# Mutating a minibinder against a Bacteroidota SHS2 domain protein

The target is an SHS2 domain-containing protein from Bacteroidota, and the sequence used here may be just one domain of it.

Target sequence: MKVEYLPHTADIRMRITAAHLQELFHVGIIGMGNILKENFCLQDYPFDQKLKIEITASDPTCLLIDFLSEVLSVSCTEKGIFCKVIFIEFTPIKTIAEIYGKHVFGFDEEIKAVTYHEADIFKNNDGHWETMVVFDI

The site includes a helical face running from target Ile65 to Glu78. Around it lie strand and loop residues, among them Glu54 to Asp59, Lys79, Glu110 to Tyr116, and Asp136. The binder is a helical miniprotein of 85 residues.

Starting binder: DRREELYRRYQRLRYLKIYLARRAAERGIAYSEEFKSLYEELRELFREAGSMERIFYLEEEEEEEAERFLERAEALIRRLARLLA

Co-folded model of the target and the binder:
């Protein structure tokens, strides 16, 4: 009888849907925030962090992944979780957004990357925008 | 092939960017002016590069631009890593 423990990569697969493309991005940062710290974006905390980010990409799917990746980066450097976004500019290939968050003393989960795996924004049968987002933890 | 290699380097850089942010915050140096300045340079460089998927659509001369981006980003990563040593 033999027991071996091998290194492995764990993934979290998040499905998001929204009636509008901007809302899809907002739901995305809420979902990511709740992974970083369980149910954090479900709470009504007063925000104490505000930053502006700008992303340009070749299509809306890449725009979403790069947007989430930048919010993750800011979350790590500022030790905060961002639950709200206001879009100053939003097109299918560019966004300028203000993100609002709250300082935390630690995360429940470490996200190593927001991957492009399985990401493909499409309009589902209900007429809503939908995609998978896969996080490498 | 060359595009696959550029893609793998880009992926590694995205991973390291997040890793270094986490390490700096853990070590309490994320607020230092030196770290903040270098990390902002790295974020600006990524912003200018656009999406990772663009690497698959590059024309031959654009591969040289991608190489220059990767070299610059890798140099910044090494400098940031030294601050965490």
């Amino acid at each position: 009888m033999k027991v071996e423990y091998l290194p492995h990569t764990a993934d979290i697969r998040m499905r998001i849907t929204a009636a509008h493309l901007q809302e899809l991005f907002h739901v995305g940062i809420i979902g990511m925030g709740n992974i970083l710290k369980e149910n954090f974006c479900l709470q009504d905390y007063p925000f104490d962090q505000k930053l502006k980010i700008e992303i340009t990409a070749s299509d809306p799917t890449c725009l979403l992944i790069d947007f989430l990746s930048e919010v993750l980066s800011v979350s790590c450097t500022e030790k905060g979780i961002f639950c709200k976004v206001i879009f100053i500019e939003f097109t299918p290939i560019k966004t300028i957004a203000e993100i609002y968050g709250k300082h935390v003393f630690g995360f429940d989960e470490e996200i190593k990357a927001v991957t492009y795996h399985e990401a493909d924004i499409f309009k589902n049968n209900d007429g809503h925008w939908e995609t998978m987002v896969v996080f490498d933890i | 092939d060359r595009r696959e290699e550029l893609y793998r380097r880009y992926q590694r850089l995205r991973y390291l960017k997040i890793y270094l942010a986490r390490r700096a915050a853990e070590r309490g140096i994320a607020y230092s002016e030196e770290f903040k300045s270098l990390y902002e340079e790295l974020r600006e460089l990524f912003r200018e590069a656009g999406s990772m998927e663009r690497i698959f659509y590059l024309e031959e001369e654009e591969e040289e631009e991608a190489e220059r981006f990767l070299e610059r980003a890798e140099a910044l990563i090494r400098r940031l890593a030294r601050l965490l040593a």

Nothing here is measured: all structures and outcomes come from computational prediction. Each mutant is made from, and compared with, the best design so far, called the reference. Mutations always refer to the binder.

## Ala21→Val

Ala21 lies in the binder's first helix. The starting design cannot be placed reliably on the target, so it has no contacts to assign. One would expect the Val21 mutant to bind more weakly than the reference. The bulkier, branched side chain leaves the placement just as uncertain.

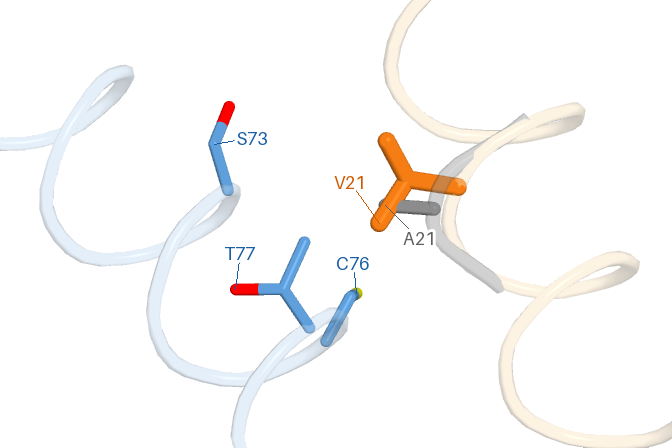
Ala21→Val beside target Ser73, Cys76 and Thr77, with the old side chain in gray, the new one in orange and target residues in blue. Throughout, dashed lines are the polar contacts of just the one model drawn; some don't hold up in repeat predictions, and the text doesn't count them.

## Arg14→Lys

Arg14, also in the first helix, has no known partner. Computationally, the Lys14 mutant binds less favorably than the reference. Lysine keeps the charge with fewer hydrogen-bond donors, but without a dependable pose the cause remains open.

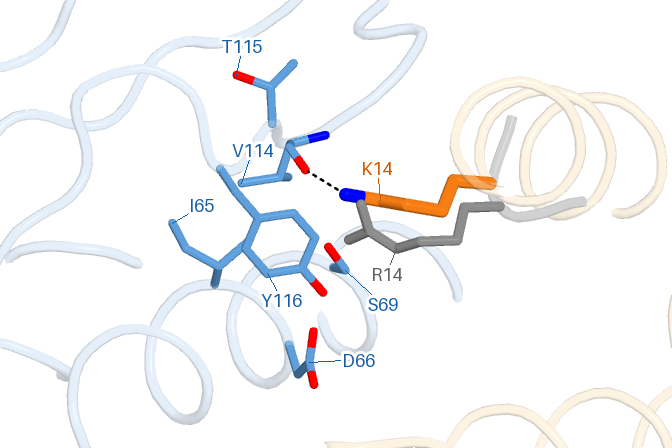
Arg14→Lys with target Ile65, Asp66, Ser69 and Val114 to Tyr116.

## Ala30→Leu

Ala30 sits in the loop after the first helix, with no established contacts. The leucine mutant's predicted association is disfavored relative to the reference. The larger hydrophobic group brings no definite docking arrangement.

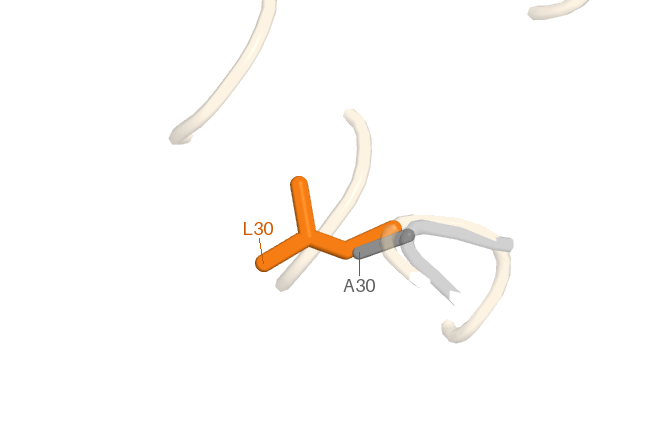
Ala30→Leu, with the old binder laid onto the new pose and no target residue near enough to draw.

## Arg43→His

Arg43 belongs to the second helix, and its partners are likewise undefined. Predicted binding with histidine is worse than that of the reference. A long cation becomes a shorter, mostly neutral ring, and the complex stays unresolved.

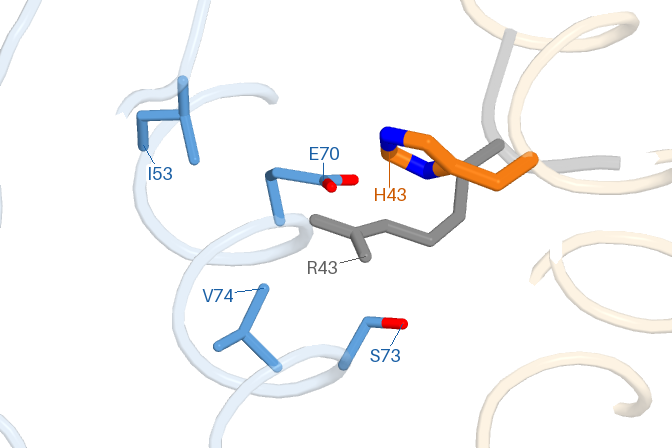
Arg43→His with target Ile53, Glu70, Ser73 and Val74.

## Arg43→Lys

The same unplaced arginine now becomes lysine. One would expect this mutant to hold the target less tightly than the reference does. Its pose is also uncertain, though the two results hint that positive charge alone cannot replace arginine here.

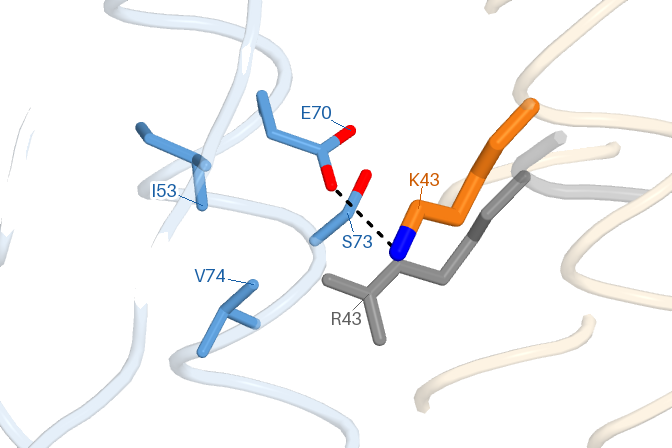
Arg43→Lys with target Ile53, Glu70, Ser73 and Val74.

## Ile18→Leu

Ile18 is a hydrophobic residue of the first helix, again without assignable contacts. In the computation, its isomer leucine compares unfavorably with the reference. No trustworthy interface emerges to explain why, and the starting design remains the reference.

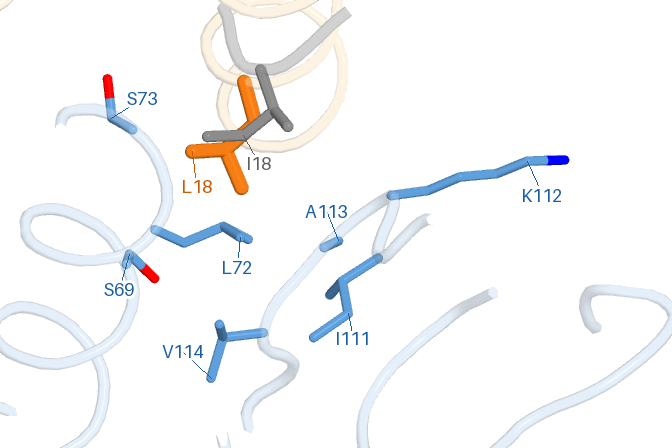
Ile18→Leu with target Ser69, Leu72, Ser73 and Ile111 to Val114.

## Glu53→Arg

Glu53 is an acidic residue of the second helix, with no defined partner. Association of the Arg53 mutant is predicted to be strongly favored over the reference.

The binder now takes a well-defined position, with Arg53 resting against target Ser58. That contact seems too modest to explain so large a change. The site is rich in acidic residues, including Glu54 and Asp59, so reversing the charge may relieve repulsion. This mutant becomes the reference.

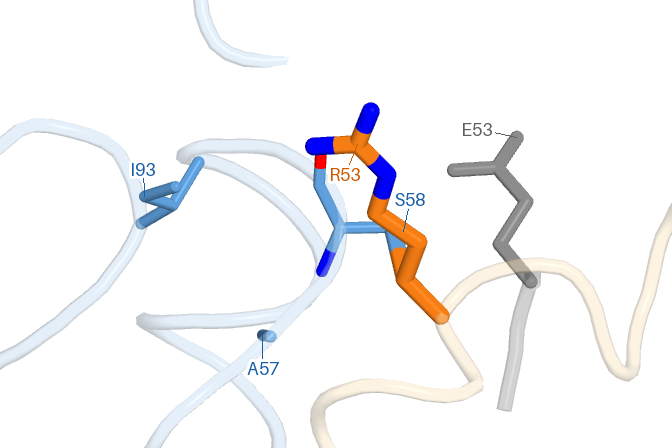
Glu53→Arg with target Ala57, Ser58 and Ile93, the old binder laid onto the new pose.

## Lys17→Arg

Lys17, in the first helix, forms a salt bridge with target Glu70. Modelled binding with arginine is far worse than that of the reference. The salt bridge survives, so the contacts do not explain the loss. Even a swap that preserves charge can be costly, and Lys17 stays.

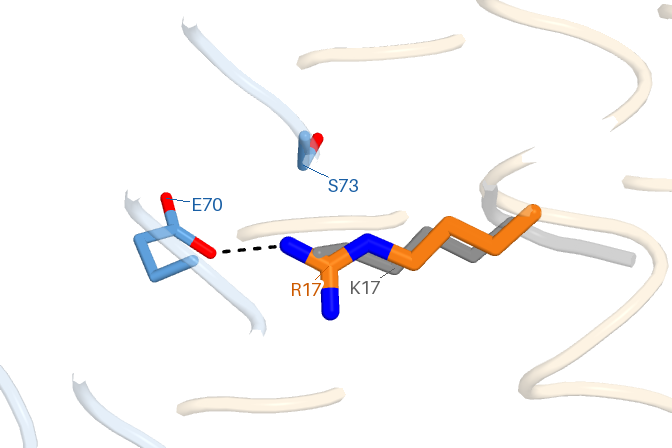
Lys17→Arg with target Glu70 and Ser73.

## Tyr15→His

Tyr15, in the first helix, lies against target Lys112, Ala113 and Asp136 and hydrogen-bonds to Asp136. One would expect the His15 mutant to bind much more weakly than the reference.

Histidine keeps the hydrogen bond and the contacts with Lys112 and Ala113, but no longer packs against Asp136. Elsewhere, binder Arg22, Arg47 and Phe56 lose their packing with target Cys76, Glu54 and Tyr116, respectively. The smaller ring may seat the whole binder less well.

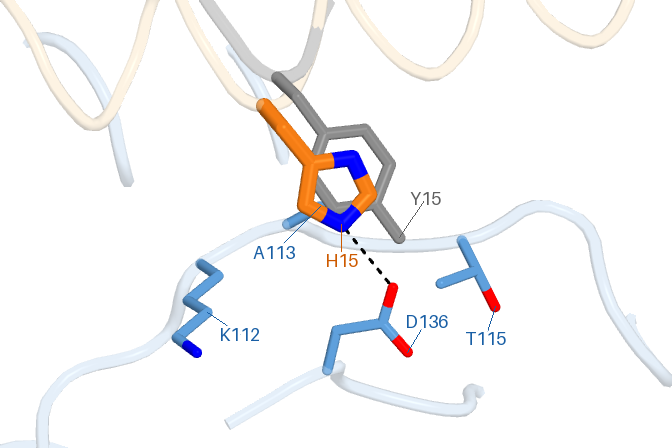
Tyr15→His with target Lys112, Ala113, Thr115 and Asp136.

## Arg47→Gln

Arg47, in the second helix, rests against target Glu54. Computationally, the Gln47 mutant binds less favorably than the reference. Glutamine only grazes target Glu54 and Glu70. A shorter, neutral side chain probably suits this acidic patch less well.

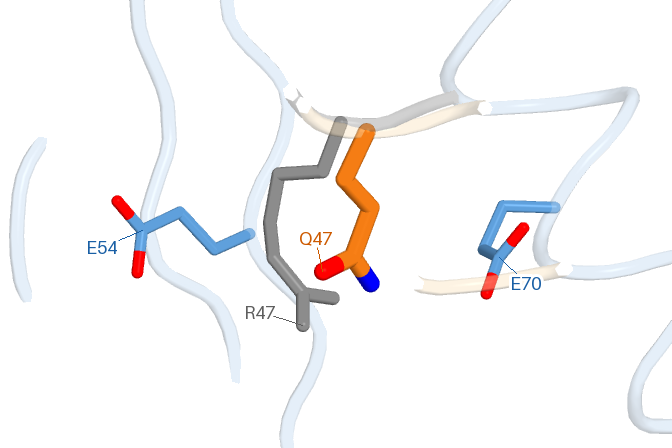
Arg47→Gln with target Glu54 and Glu70.

## Tyr15→Leu

This mutation again replaces the tyrosine that covers target Lys112 and Ala113 and hydrogen-bonds to Asp136. Predicted association is strongly disfavored relative to the reference, and the binder can no longer be placed with confidence.

Leucine offers neither an aromatic ring nor a polar tip. Since histidine also fares badly, the position appears to need tyrosine's reach and ring surface together with its hydrogen bond.

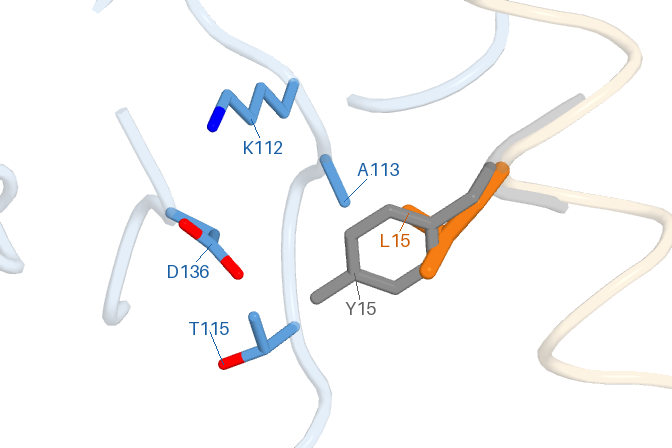
Tyr15→Leu with target Lys112, Ala113, Thr115 and Asp136, the mutant laid onto the earlier design's pose.

## Ala25→Gln + Tyr31→His

Ala25, late in the first helix, touches target Lys79, while Tyr31 in the following loop makes no lasting contact. Binding of the double mutant is predicted to be better than that of the reference.

Gln25 keeps the Lys79 contact and hydrogen-bonds to the backbone of target Thr77. His31 brushes target Thr77 and Glu78. The hydrogen bond to target Ser73 passes from binder Tyr39 to Arg43. Binder Arg22 loses its packing with target Cys76, and binder Glu26 no longer sits close to the like charge of target Glu110. This comparison cannot divide the credit between the mutations, and both are carried forward.

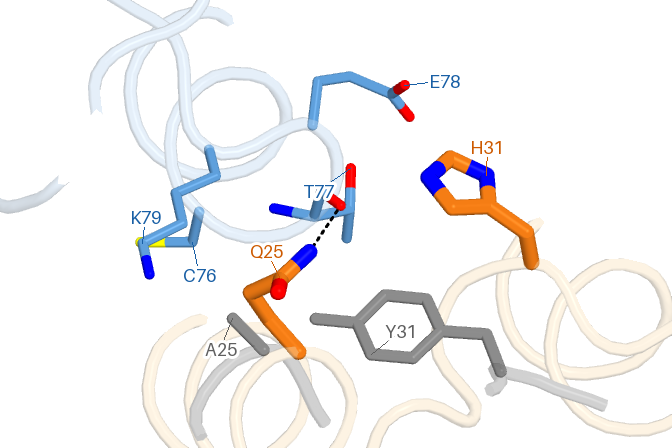
Ala25→Gln + Tyr31→His with target Cys76, Thr77, Glu78 and Lys79.

## Gln11→Phe

Gln11, in the first helix, makes light contact with target Tyr116. One would expect the Phe11 mutant to bind more weakly than the reference.

Aromatic rings can stack, but this phenylalanine finds no steady partner. Binder Arg14 also trades its hydrogen bond to target Ser69 for a salt bridge with Asp66. The ring may be left exposed while its neighbor shifts.

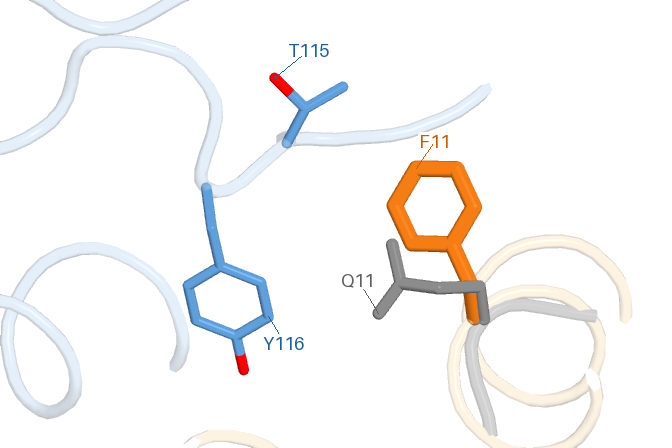
Gln11→Phe with target Thr115 and Tyr116.

## Ile18→Val + Arg43→Lys

Ile18 packs against target Leu72 and Ser73. Arg43 lies along target Glu70, forms a salt bridge with it and hydrogen-bonds to Ser73. Computationally, the double mutant binds far less favorably than the reference.

Val18 reaches only Leu72, and Lys43 keeps only the salt bridge, while binder Arg14 gains a salt bridge with target Asp66. Both smaller side chains give up Ser73, which plausibly loosens the middle of the interface. Their separate shares are unknown, although Lys43 alone also lowered predicted binding in the starting design.

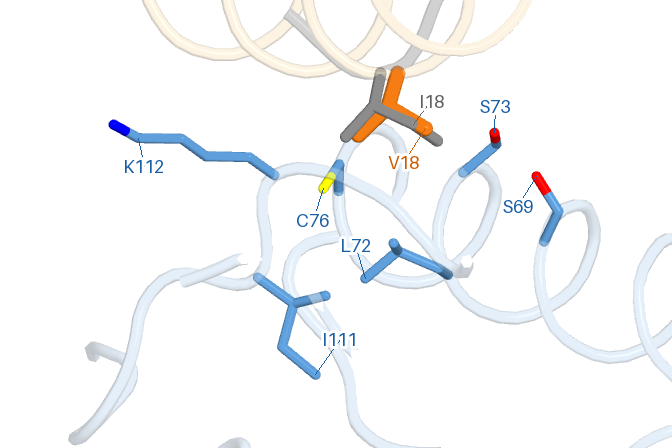
Ile18→Val from the double mutant, with target Ser69, Leu72, Ser73, Cys76, Ile111 and Lys112.

## Gln25→Ala

Gln25 touches target Lys79 and hydrogen-bonds to the backbone of Thr77. With alanine restored, predicted association is favored over the reference.

Ala25 still packs against Lys79 and now hydrogen-bonds to it through the binder backbone. Binder Tyr39 regains its bond to target Ser73. The small side chain may let the helix settle more comfortably. This mutant becomes the reference. It differs from the Glu53→Arg design only by His31, so the earlier pair's gain can be traced to Tyr31→His.

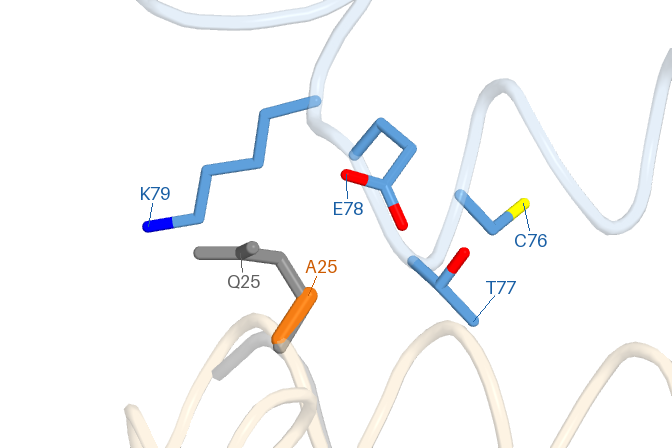
Gln25→Ala with target Cys76, Thr77, Glu78 and Lys79.

## Arg22→Met + Arg47→Asn

In this reference, Arg22 of the first helix packs against target Cys76 and Glu110 and forms a salt bridge with Glu110. Arg47 rests on target Glu54. Modelled binding after both mutations is worse than that of the reference.

Met22 preserves the packing without the salt bridge, and binder Glu26 again comes close to target Glu110. Asn47 leaves Glu54, touching target Ile55 and hydrogen-bonding to the Thr56 backbone. Removing positive charge beside target glutamates is a likely cost, though neither mutation is isolated.

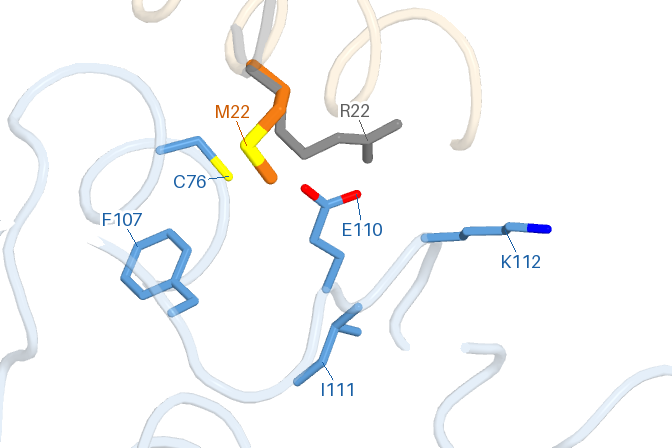
Arg22→Met from the double mutant, with target Cys76, Phe107, Glu110, Ile111 and Lys112.

## Ala21→Leu

Ala21 lightly touches target Ser73, Cys76 and Thr77. One would expect the Leu21 mutant to bind far more weakly than the reference. The well-defined pose is lost. Alanine probably marks a close approach between helices with little room for more bulk, which also fits the earlier result with valine.

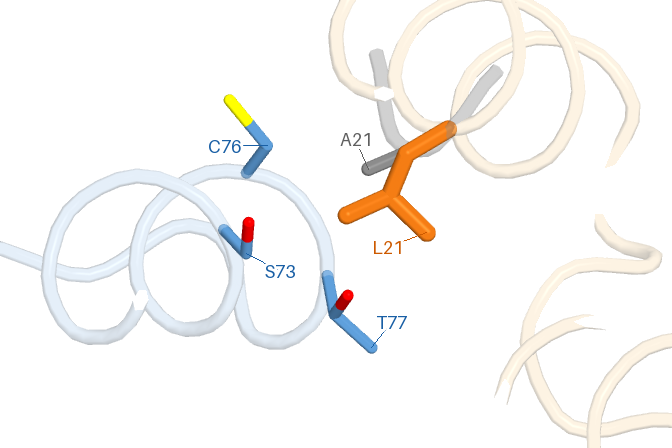
Ala21→Leu with target Ser73, Cys76 and Thr77.

## What this target wants from a binder

The best design overall is the starting binder with Tyr31→His + Glu53→Arg. It has a confidently modelled interface and is predicted to bind far better than the start.

Final binder: DRREELYRRYQRLRYLKIYLARRAAERGIAHSEEFKSLYEELRELFREAGSMRRIFYLEEEEEEEAERFLERAEALIRRLARLLA

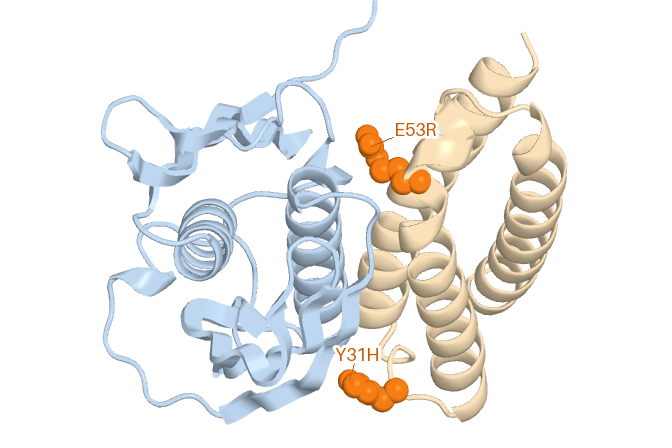
The whole final complex, with the target in pale blue, the binder in pale orange and the side chains that differ from the start as orange spheres.

The predictions favor a first helix anchored by Tyr15, whose ring covers target Lys112 and Ala113 while its hydroxyl reaches Asp136. Ile18 supplies hydrophobic packing against target Leu72 and Ser73. Binder Tyr10, Gln11 and Arg14 gather around target Tyr116, with Arg14 also hydrogen-bonding to Ser69 and the Val114 backbone.

The target's acidic surface is best met by particular basic side chains: binder Lys17 and Arg43 at target Glu70, Arg22 at Glu110, and Arg47 at Glu54. Arginine is strongly favored over glutamate at binder position 53. It makes no notable contact in the final model, where nearby binder Gly50 forms a backbone-to-backbone hydrogen bond with target Ser58.

Along the target helix and just beyond its end, the predictions favor alanine at binder positions 21 and 25. Binder Ala30 and Tyr39 pack against target Thr77, Tyr39 hydrogen-bonds to Ser73, and His31 hydrogen-bonds to Glu78.

The predictions argue against adding bulk at binder positions 21 and 25, shrinking Tyr15, placing phenylalanine at position 11, or neutralizing the arginines that face glutamates. They also warn against treating lysine and arginine as interchangeable, since a salt bridge can survive while predicted binding falls sharply.